# Fitting a minibinder to a Glaciimonas tautomerase family protein

An arginine in a loop marked one end of the site studied here, on a tautomerase family protein from unclassified Glaciimonas. Beyond it ran a helix whose leucine and valine were flanked by charged side chains, and another helix contributed a further valine and a glutamate.

Target sequence: MPTYQVYTSHHCLTVPVKASVARAITRAHSEVTGADNFFAQVMFTEKAAEDYYLGGRPLQANHLFVHGVIRARSLELKKVLIEKLVSEIANAASLHQRYIWVYLSDLPPDMMVEFGHVLPQPGEEAAWANMLTVEDREYMHSTDYLGQDNP

Starting minibinder, 67 residues: NPPVLSERQVELARRLFRELLERGDDSEEGRTIERELIAALQANERGDASAASILAAAAEAYRRRYG

Predicted starting complex, target first:
């Protein structure tokens, strides 16, 4: 149930590599945060060469900045999540970890609305799902990439 | 919920997790040990008393494979 924004340097990622990065983020988040039905939103924004600076200068190498907004979790799990995200994104993008920045922000679930519903506390997902309309539950199941049959 | 692992136990879990990432072992056994280390921290987060036994089993599996 997180949202990840991925900002890329100019021409850093091709469309197939974006798909691989989105899958890596989705899997890493699901594996660290638990066995919930998991629906990660991942959005990519490419920056033009003149719009991305580091140290007061235009970027000199391909970079990714990943910002994840997640439900509040323990510090220990967030530290594990950050490390796993950096490792899995580096592998998926074929970039060294030095070029990848990952920041996590967390929120109380009652400050988060997804699929038109205020989010449950971690561990309360089954009860929360049972209170959804049939239409909302059907839509959520259609977006569960990790729970779907793979071709 | 309050944590049930000590600071030393949490540091052990995180150290072994970081070492697994550094090894780059993508075998099923390596991924299983990683998943068990994460499961111990998940159990700790929810105050589950089984967190310590989960961690002990994961650490033993780590030592048997890599030590």
């Amino acid at each position: 149930m997180p949202t990840y924004q991925v900002y890329t340097s100019h021409h850093c990622l091709t469309v197939p590599v974006k798909a691989s990065v989105a899958r890596a983020i989705t899997r890493a988040h699901s594996e660290v945060t638990g066995a919930d039905n998991f629906f990660a939103q991942v959005m990519f924004t490419e920056k033009a060469a003149e719009d991305y600076y580091l140290g007061g200068r235009p970027l000199q190498a391909n970079h990714l900045f990943v910002h994840g907004v997640i439900r509040a979790r323990s510090l220990e799990l967030k530290k594990v999540l950050i490390e796993k995200l950096v490792s899995e994104i580096a592998n998926a993008a074929s970039l060294h970890q030095r070029y990848i920045w990952v920041y996590l922000s967390d929120l109380p679930p009652d400050m988060m609305v997804e699929f038109g519903h205020v989010l449950p506390q971690p561990g309360e997902e089954a009860a929360w799902a049972n209170m959804l309309t049939v239409e909302d539950r059907e839509y959520m199941h259609s977006t569960d990439y990790l729970g779907q049959d793979n071709p | 919920n309050p944590p049930v692992l000590s600071e030393r136990q949490v540091e052990l879990a995180r150290r072994l997790f970081r070492e697994l990432l550094e090894r780059g072992d993508d075998s099923e056994e390596g991924r299983t040990i990683e998943r068990e280390l994460i499961a111990a921290l998940q159990a700790n987060e929810r105050g589950d008393a089984s967190a310590a036994s989960i961690l002990a089993a994961a650490a033993e599996a780590y030592r048997r494979r890599y030590g």

All structures and binding outcomes described here came from prediction, and none was measured.

The binder met the target with its first two helices, the first presenting V10, R14, F17, R18 and L21, and the second E34, I38, L41, Q42 and E45. Each variant was made from the best design so far, called the template, and compared with it.

## The polar rim and the face around target V80

Introducing Q42Y into the binder sharply lowered its predicted affinity for the target. Q42, on the binder's second helix, had hydrogen-bonded to the backbone of target V32 and rested against target L77. With tyrosine there, the binder could not be placed reliably. A large, rigid ring may have been too much to fit so near the target backbone.

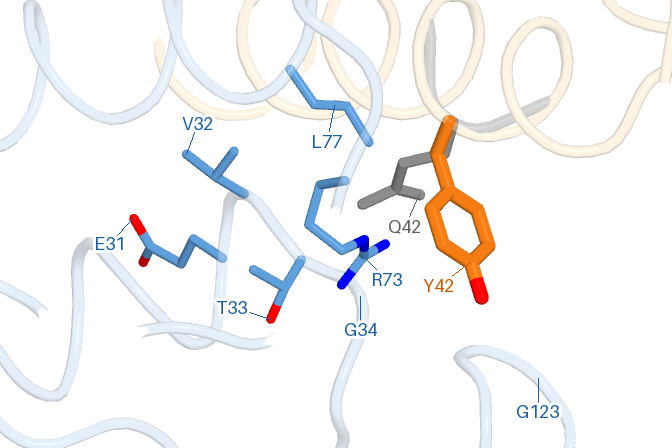
Binder mutation Q42Y, with the old side chain in gray, the new one in orange, and target residues including V32, T33, R73 and L77 in blue. The close-ups each come from a single predicted structure, whose polar contacts are dashed; the text goes by what most predictions agree on, which may be fewer bonds.

Against the target, the F17Q variant was computed to perform far worse than the template. F17, on the binder's first helix, had lain against target V80 and K84, and the glutamine variant had no dependable bound arrangement. A valine and the hydrocarbon stem of a lysine offer a greasy surface, which probably suited a phenyl ring much better than a polar amide.

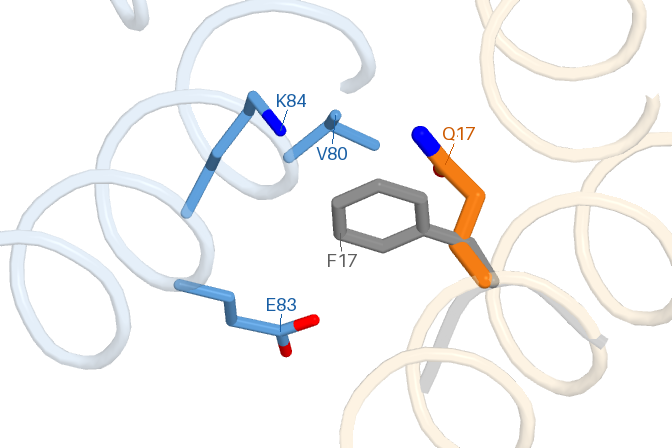
The F17Q variant laid onto the earlier design's pose, beside target V80, E83 and K84.

Given E34S, the variant was expected to fall short of the template in binding the target. Binder E34, on the second helix, had formed a salt bridge with target K84 while sitting near the like charge of target E31. Serine made no lasting contact, which suggested that the bridge was worth more than any relief from repulsion. The starting design remained the template.

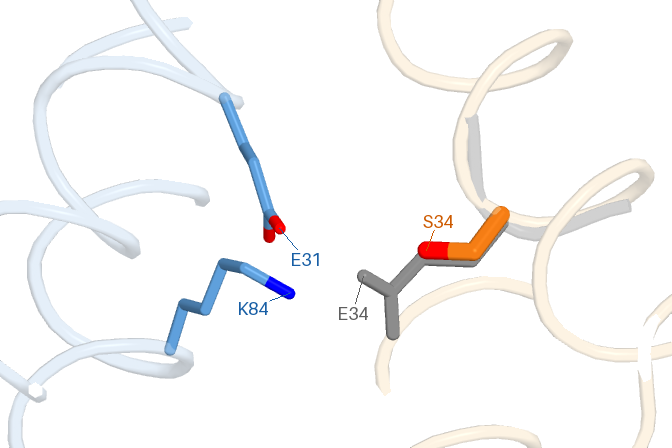
Binder mutation E34S beside target E31 and K84.

Together, R14M and I38F yielded a binder predicted to grip the target more firmly than the template did. On the first helix, R14 had paired with target E83 but also pressed against the positively charged target K79; methionine gave up the salt bridge and touched target K79 and V80. On the second helix, I38 had reached only target V32, whereas phenylalanine spanned target E31, V32 and V80. Binder F17 and R18 also gained packing against target E83, as did binder E34 against target K84.

Less repulsion and fuller burial of target V80 were both plausible causes, but neither mutation was tried alone. Both were carried into the new template.

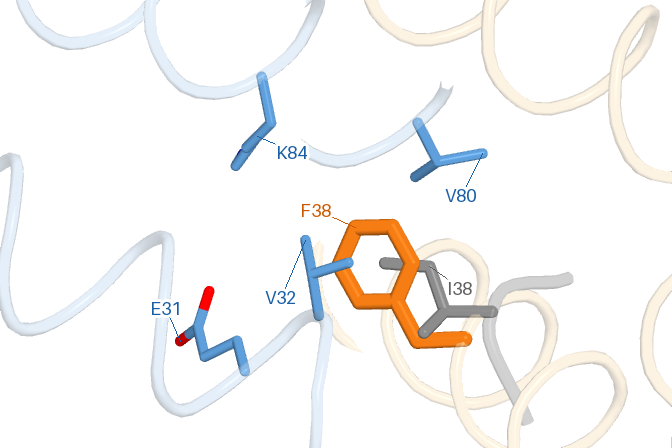
Binder mutation I38F beside target E31, V32, V80 and K84.

Relative to the template, F17W was predicted to leave binding essentially unchanged. Tryptophan covered target V80, E83 and K84, just as phenylalanine had, while binder E34 lost its packing against target K84. The position evidently had room for a larger aromatic ring, but the extra area found no new partner, and F17 was retained.

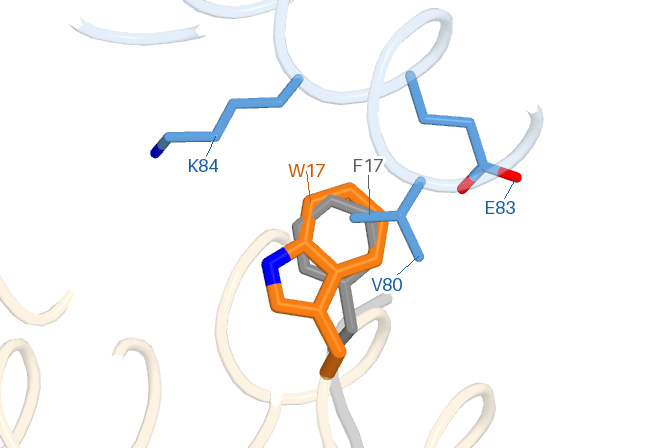
Binder mutation F17W beside target V80, E83 and K84.

Introducing Q42L into the binder kept its predicted affinity about the same. In this template, Q42 hydrogen-bonded to the backbone of target E31 and V32 and touched target T33 and L77; leucine preserved only the packing. Binder L41 shifted from target L77 to V80, and binder E45 lost touch with target L77. The hydrogen bonds thus seemed replaceable, making size or shape the likelier problem with the earlier tyrosine. The template kept Q42.

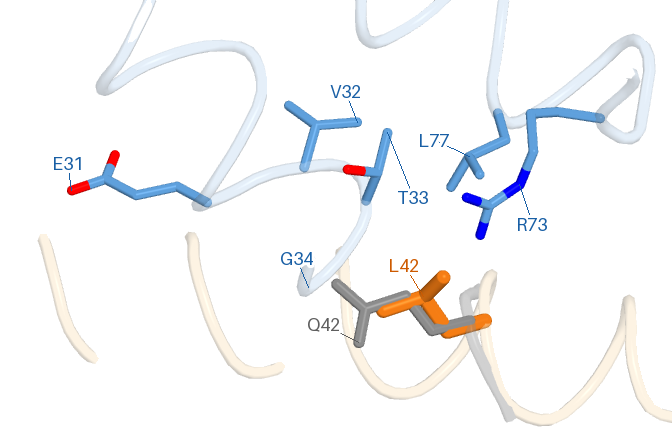
Binder mutation Q42L beside target residues including E31, V32, T33 and L77.

## The target's R73 loop and the adjoining helix

In the predictions, the E45R variant performed far worse against the target than the template. E45, on the binder's second helix, had formed a salt bridge with target R73, hydrogen-bonded to both the backbone and side chain of target S74, and leaned on target L77. No credible complex emerged with arginine. Reversing the charge presumably set two positive groups against each other and removed the acceptor for the loop's hydrogen bonds.

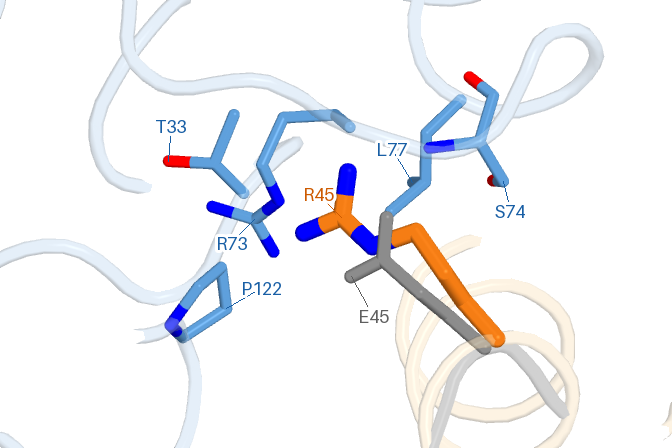
The E45R variant laid onto the earlier design's pose, near target residues including R73, S74 and L77.

With L21R, the variant was expected to bind the target less well than the template. L21, on the binder's first helix, had rested against target E83, and arginine kept that contact while adding a salt bridge. Elsewhere, however, binder F17 lost its packing with target K84, binder R18 its packing with target E83, and binder N44 a hydrogen bond to target E76. The new arginine may have competed with R18 for the same carboxylate, disturbing more than it contributed.

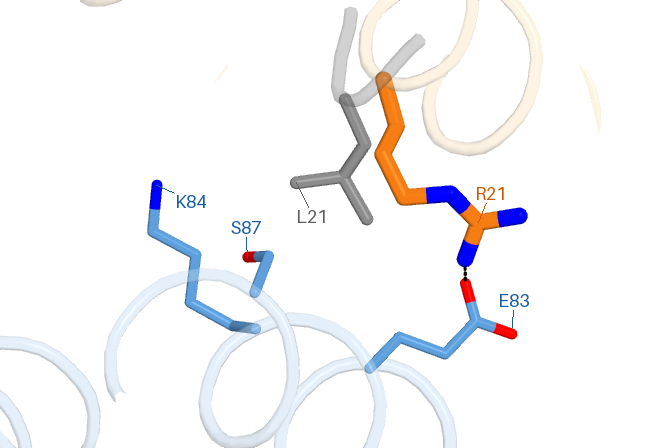
Binder mutation L21R beside target E83, K84 and S87.

L41F yielded a binder that, as modelled, held the target more firmly than the template. Leucine at this second-helix position had touched target L77, whereas phenylalanine lay across target E76 and V80. Binder F38 also reached target K84, although binder V10 and N44 lost their contacts with target E76, and binder E45 its contact with target L77. Another ring around target V80 probably outweighed those losses, and L41F joined the template.

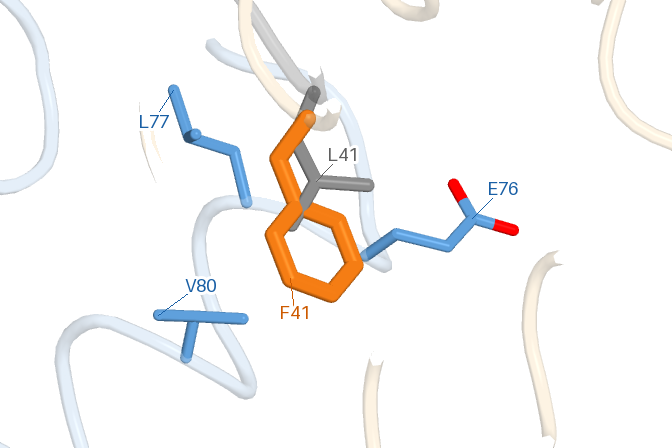
Binder mutation L41F beside target E76, L77 and V80.

Against this new template, E45G was predicted to make a much poorer binder. Glycine had no side chain to replace the glutamate's salt bridge with target R73 or its hydrogen bonds to target S74, and the binder's placement became uncertain. Because glycine also tends to destabilize helices, this variant alone could not separate lost contacts from a loosened backbone.

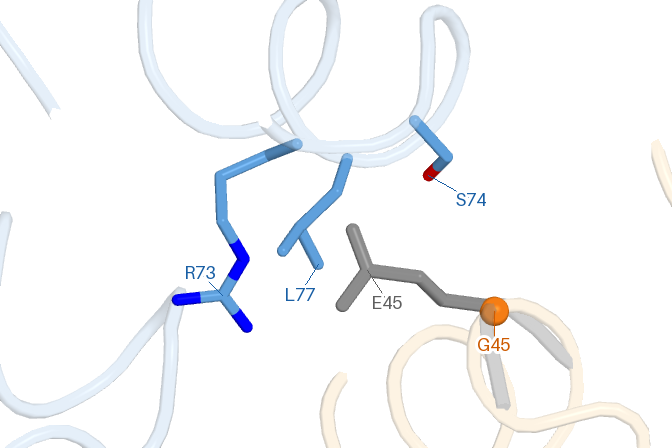
The E45G variant laid onto the earlier design's pose, beside target R73, S74 and L77.

Introducing E45L into the binder greatly lowered its computed affinity. The glutamate's polar contacts with target R73 and S74 were again impossible, and no trustworthy complex was found. Leucine favors helices and has roughly the bulk of glutamate, so the missing carboxylate became the simplest explanation for the results at this position.

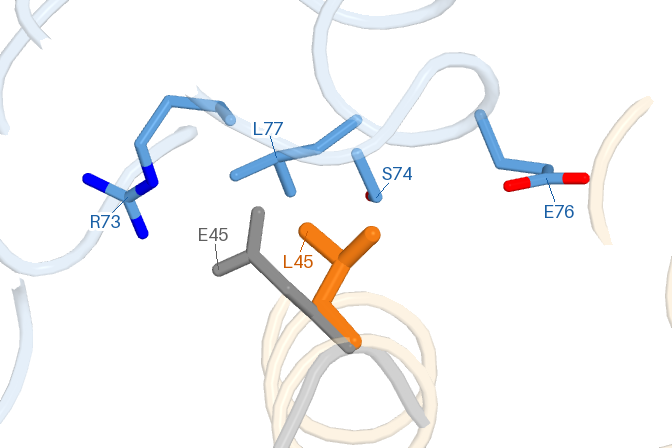
The E45L variant laid onto the earlier design's pose, beside target R73, S74, E76 and L77.

## The binder's second helix and its neighbors

Against the target, the F38K variant was modelled as performing far worse than the template. Binder F38 had bridged the two target helices, touching E31 and V32 on one and V80 and K84 on the other. The lysine variant settled into no convincing position. Although target E31 offered an opposite charge, placing an amine among valines and near target K84 was probably a poor exchange for the ring.

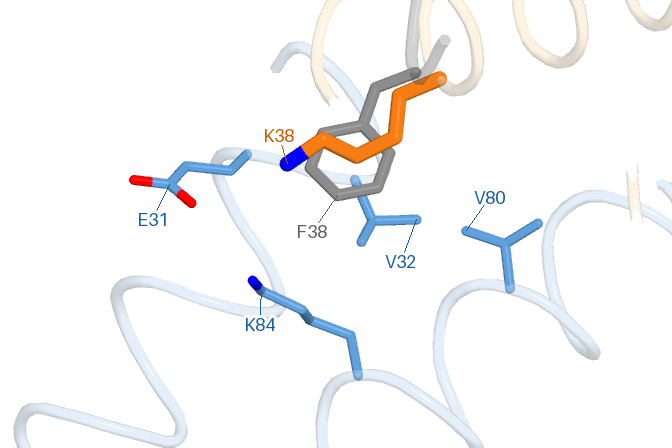
Binder mutation F38K beside target E31, V32, V80 and K84.

Given E45D, the variant was expected to surpass the template in binding the target. Aspartate preserved the salt bridge with target R73 and the hydrogen bonds to target S74, and it also touched target L77. Binder V10 regained contact with target E76, and binder Q42 settled against target V32. Carrying the same charge on a side chain one methylene shorter may have let the surfaces sit closer together. E45D was carried forward.

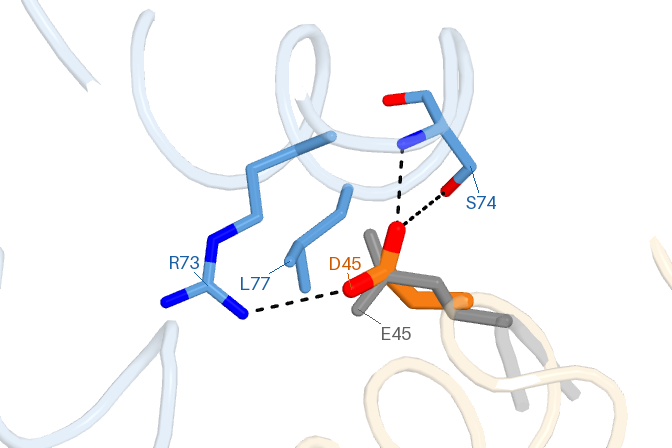
Binder mutation E45D beside target R73, S74 and L77.

A49P yielded a binder predicted to grip the target about as firmly as the template. The position lay on the binder's third helix, and neither alanine nor proline made persistent contact with the target. Proline is often tolerated near the start of a helix, which may explain the lack of a penalty. The template kept A49.

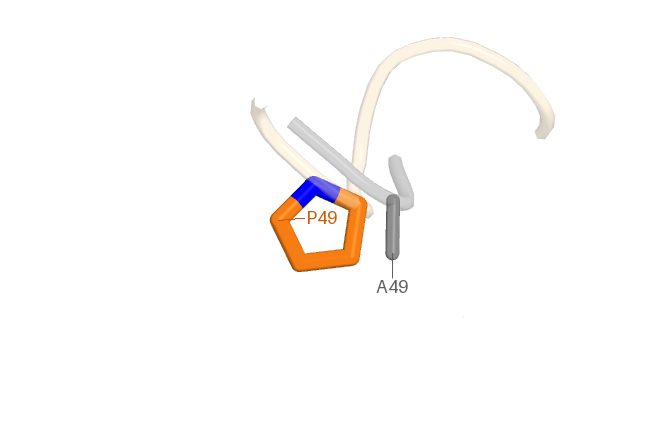
Binder mutation A49P, with no target residue close enough to be drawn.

Compared with the template, E34I and F41Y together were predicted to make a poorer binder. Isoleucine gave up the salt bridge to target K84 and found no steady partner. Tyrosine kept the ring's contacts with target E76 and V80 and added target L77, while binder M14 gained contact with target K79 and binder L21 lost touch with target E83. The lost bridge echoed E34S and was a likely cause, but a cost from the new hydroxyl could not be excluded. Neither mutation was kept.

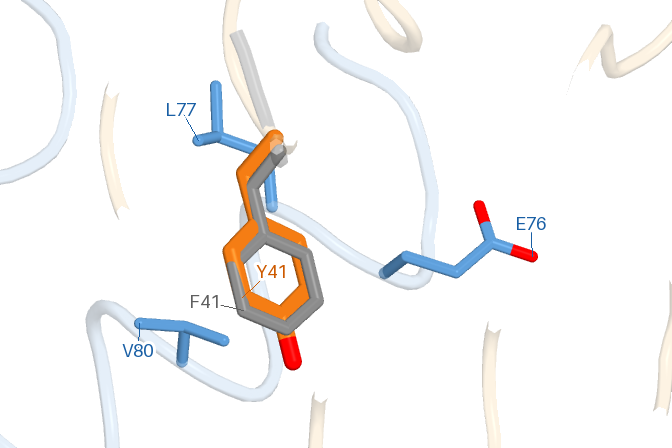
Binder mutation F41Y beside target E76, L77 and V80.

Introducing D45Q into the binder lowered its predicted affinity by a wide margin. Aspartate had engaged target R73, S74 and L77, whereas the glutamine variant had no well-defined binding position. Glutamine resembles glutamate in shape and can still form hydrogen bonds, so the result pointed to negative charge as the property this loop favored.

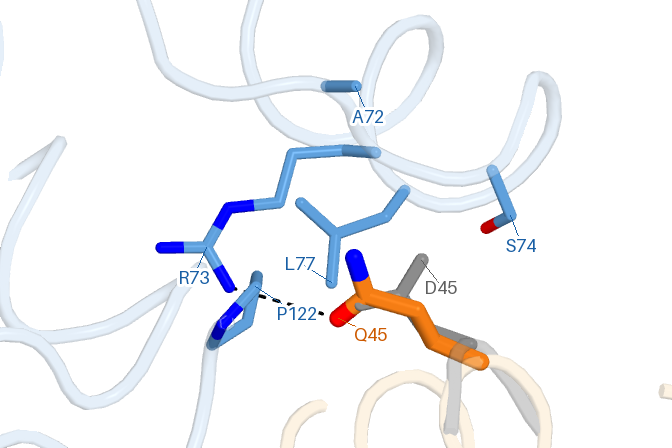
Binder mutation D45Q beside target residues including R73, S74 and L77.

Against the target, the variant combining M14S and F38Y was computed to perform worse than the template. Binder M14 had touched target V80, but serine made no consistent contact. Tyrosine at binder position 38 still met target E31, V32 and V80 but no longer reached target K84. Both mutations brought hydroxyl groups toward a largely nonpolar patch, and either or both could have been responsible. The template was left unchanged.

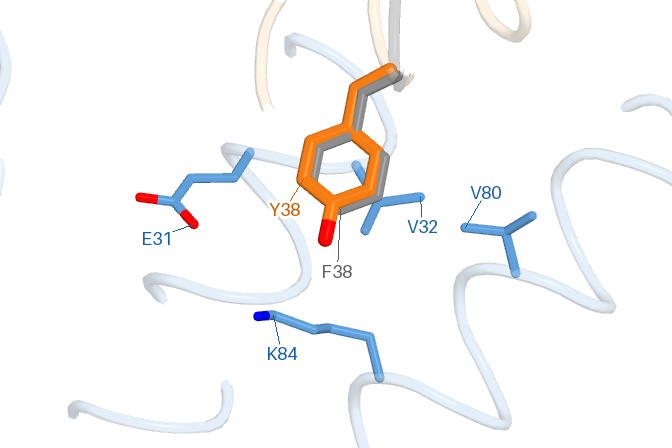
Binder mutation F38Y beside target E31, V32, V80 and K84.

## The interface as a whole

The best design carried R14M, I38F, L41F and E45D. It was predicted to bind far better than the starting design, and its interface was modelled with confidence.

Final sequence: NPPVLSERQVELAMRLFRELLERGDDSEEGRTIERELFAAFQANDRGDASAASILAAAAEAYRRRYG

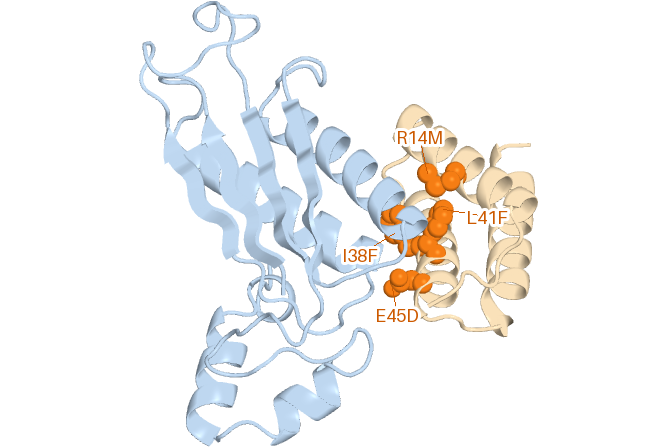
The whole final complex, with the target in pale blue, the binder in pale orange, and the side chains that differ from the start as orange spheres.

Most clearly, the predictions favored a carboxylate at binder position 45, facing target R73 and S74. Aspartate did better than glutamate, while arginine, glycine, leucine and glutamine all carried large penalties.

They also favored a nonpolar cover over target V80, built from phenylalanines at binder positions 17, 38 and 41 and methionine at 14, although M14 and F38 were only introduced together. Tryptophan served about equally well at 17. Glutamine at 17 and lysine at 38 were strongly disfavored, and the paired mutations that brought serine or tyrosine into this cluster also fell short.

At the rim, the predictions favored keeping binder E34 opposite target K84, and leucine over arginine at binder position 21, beside the existing salt bridge from binder R18 to target E83. Binder position 42 accepted glutamine or leucine but not the bulkier tyrosine. The favored binder thus combined a short acidic side chain at the arginine loop, an aromatic center, and salt bridges along the edge.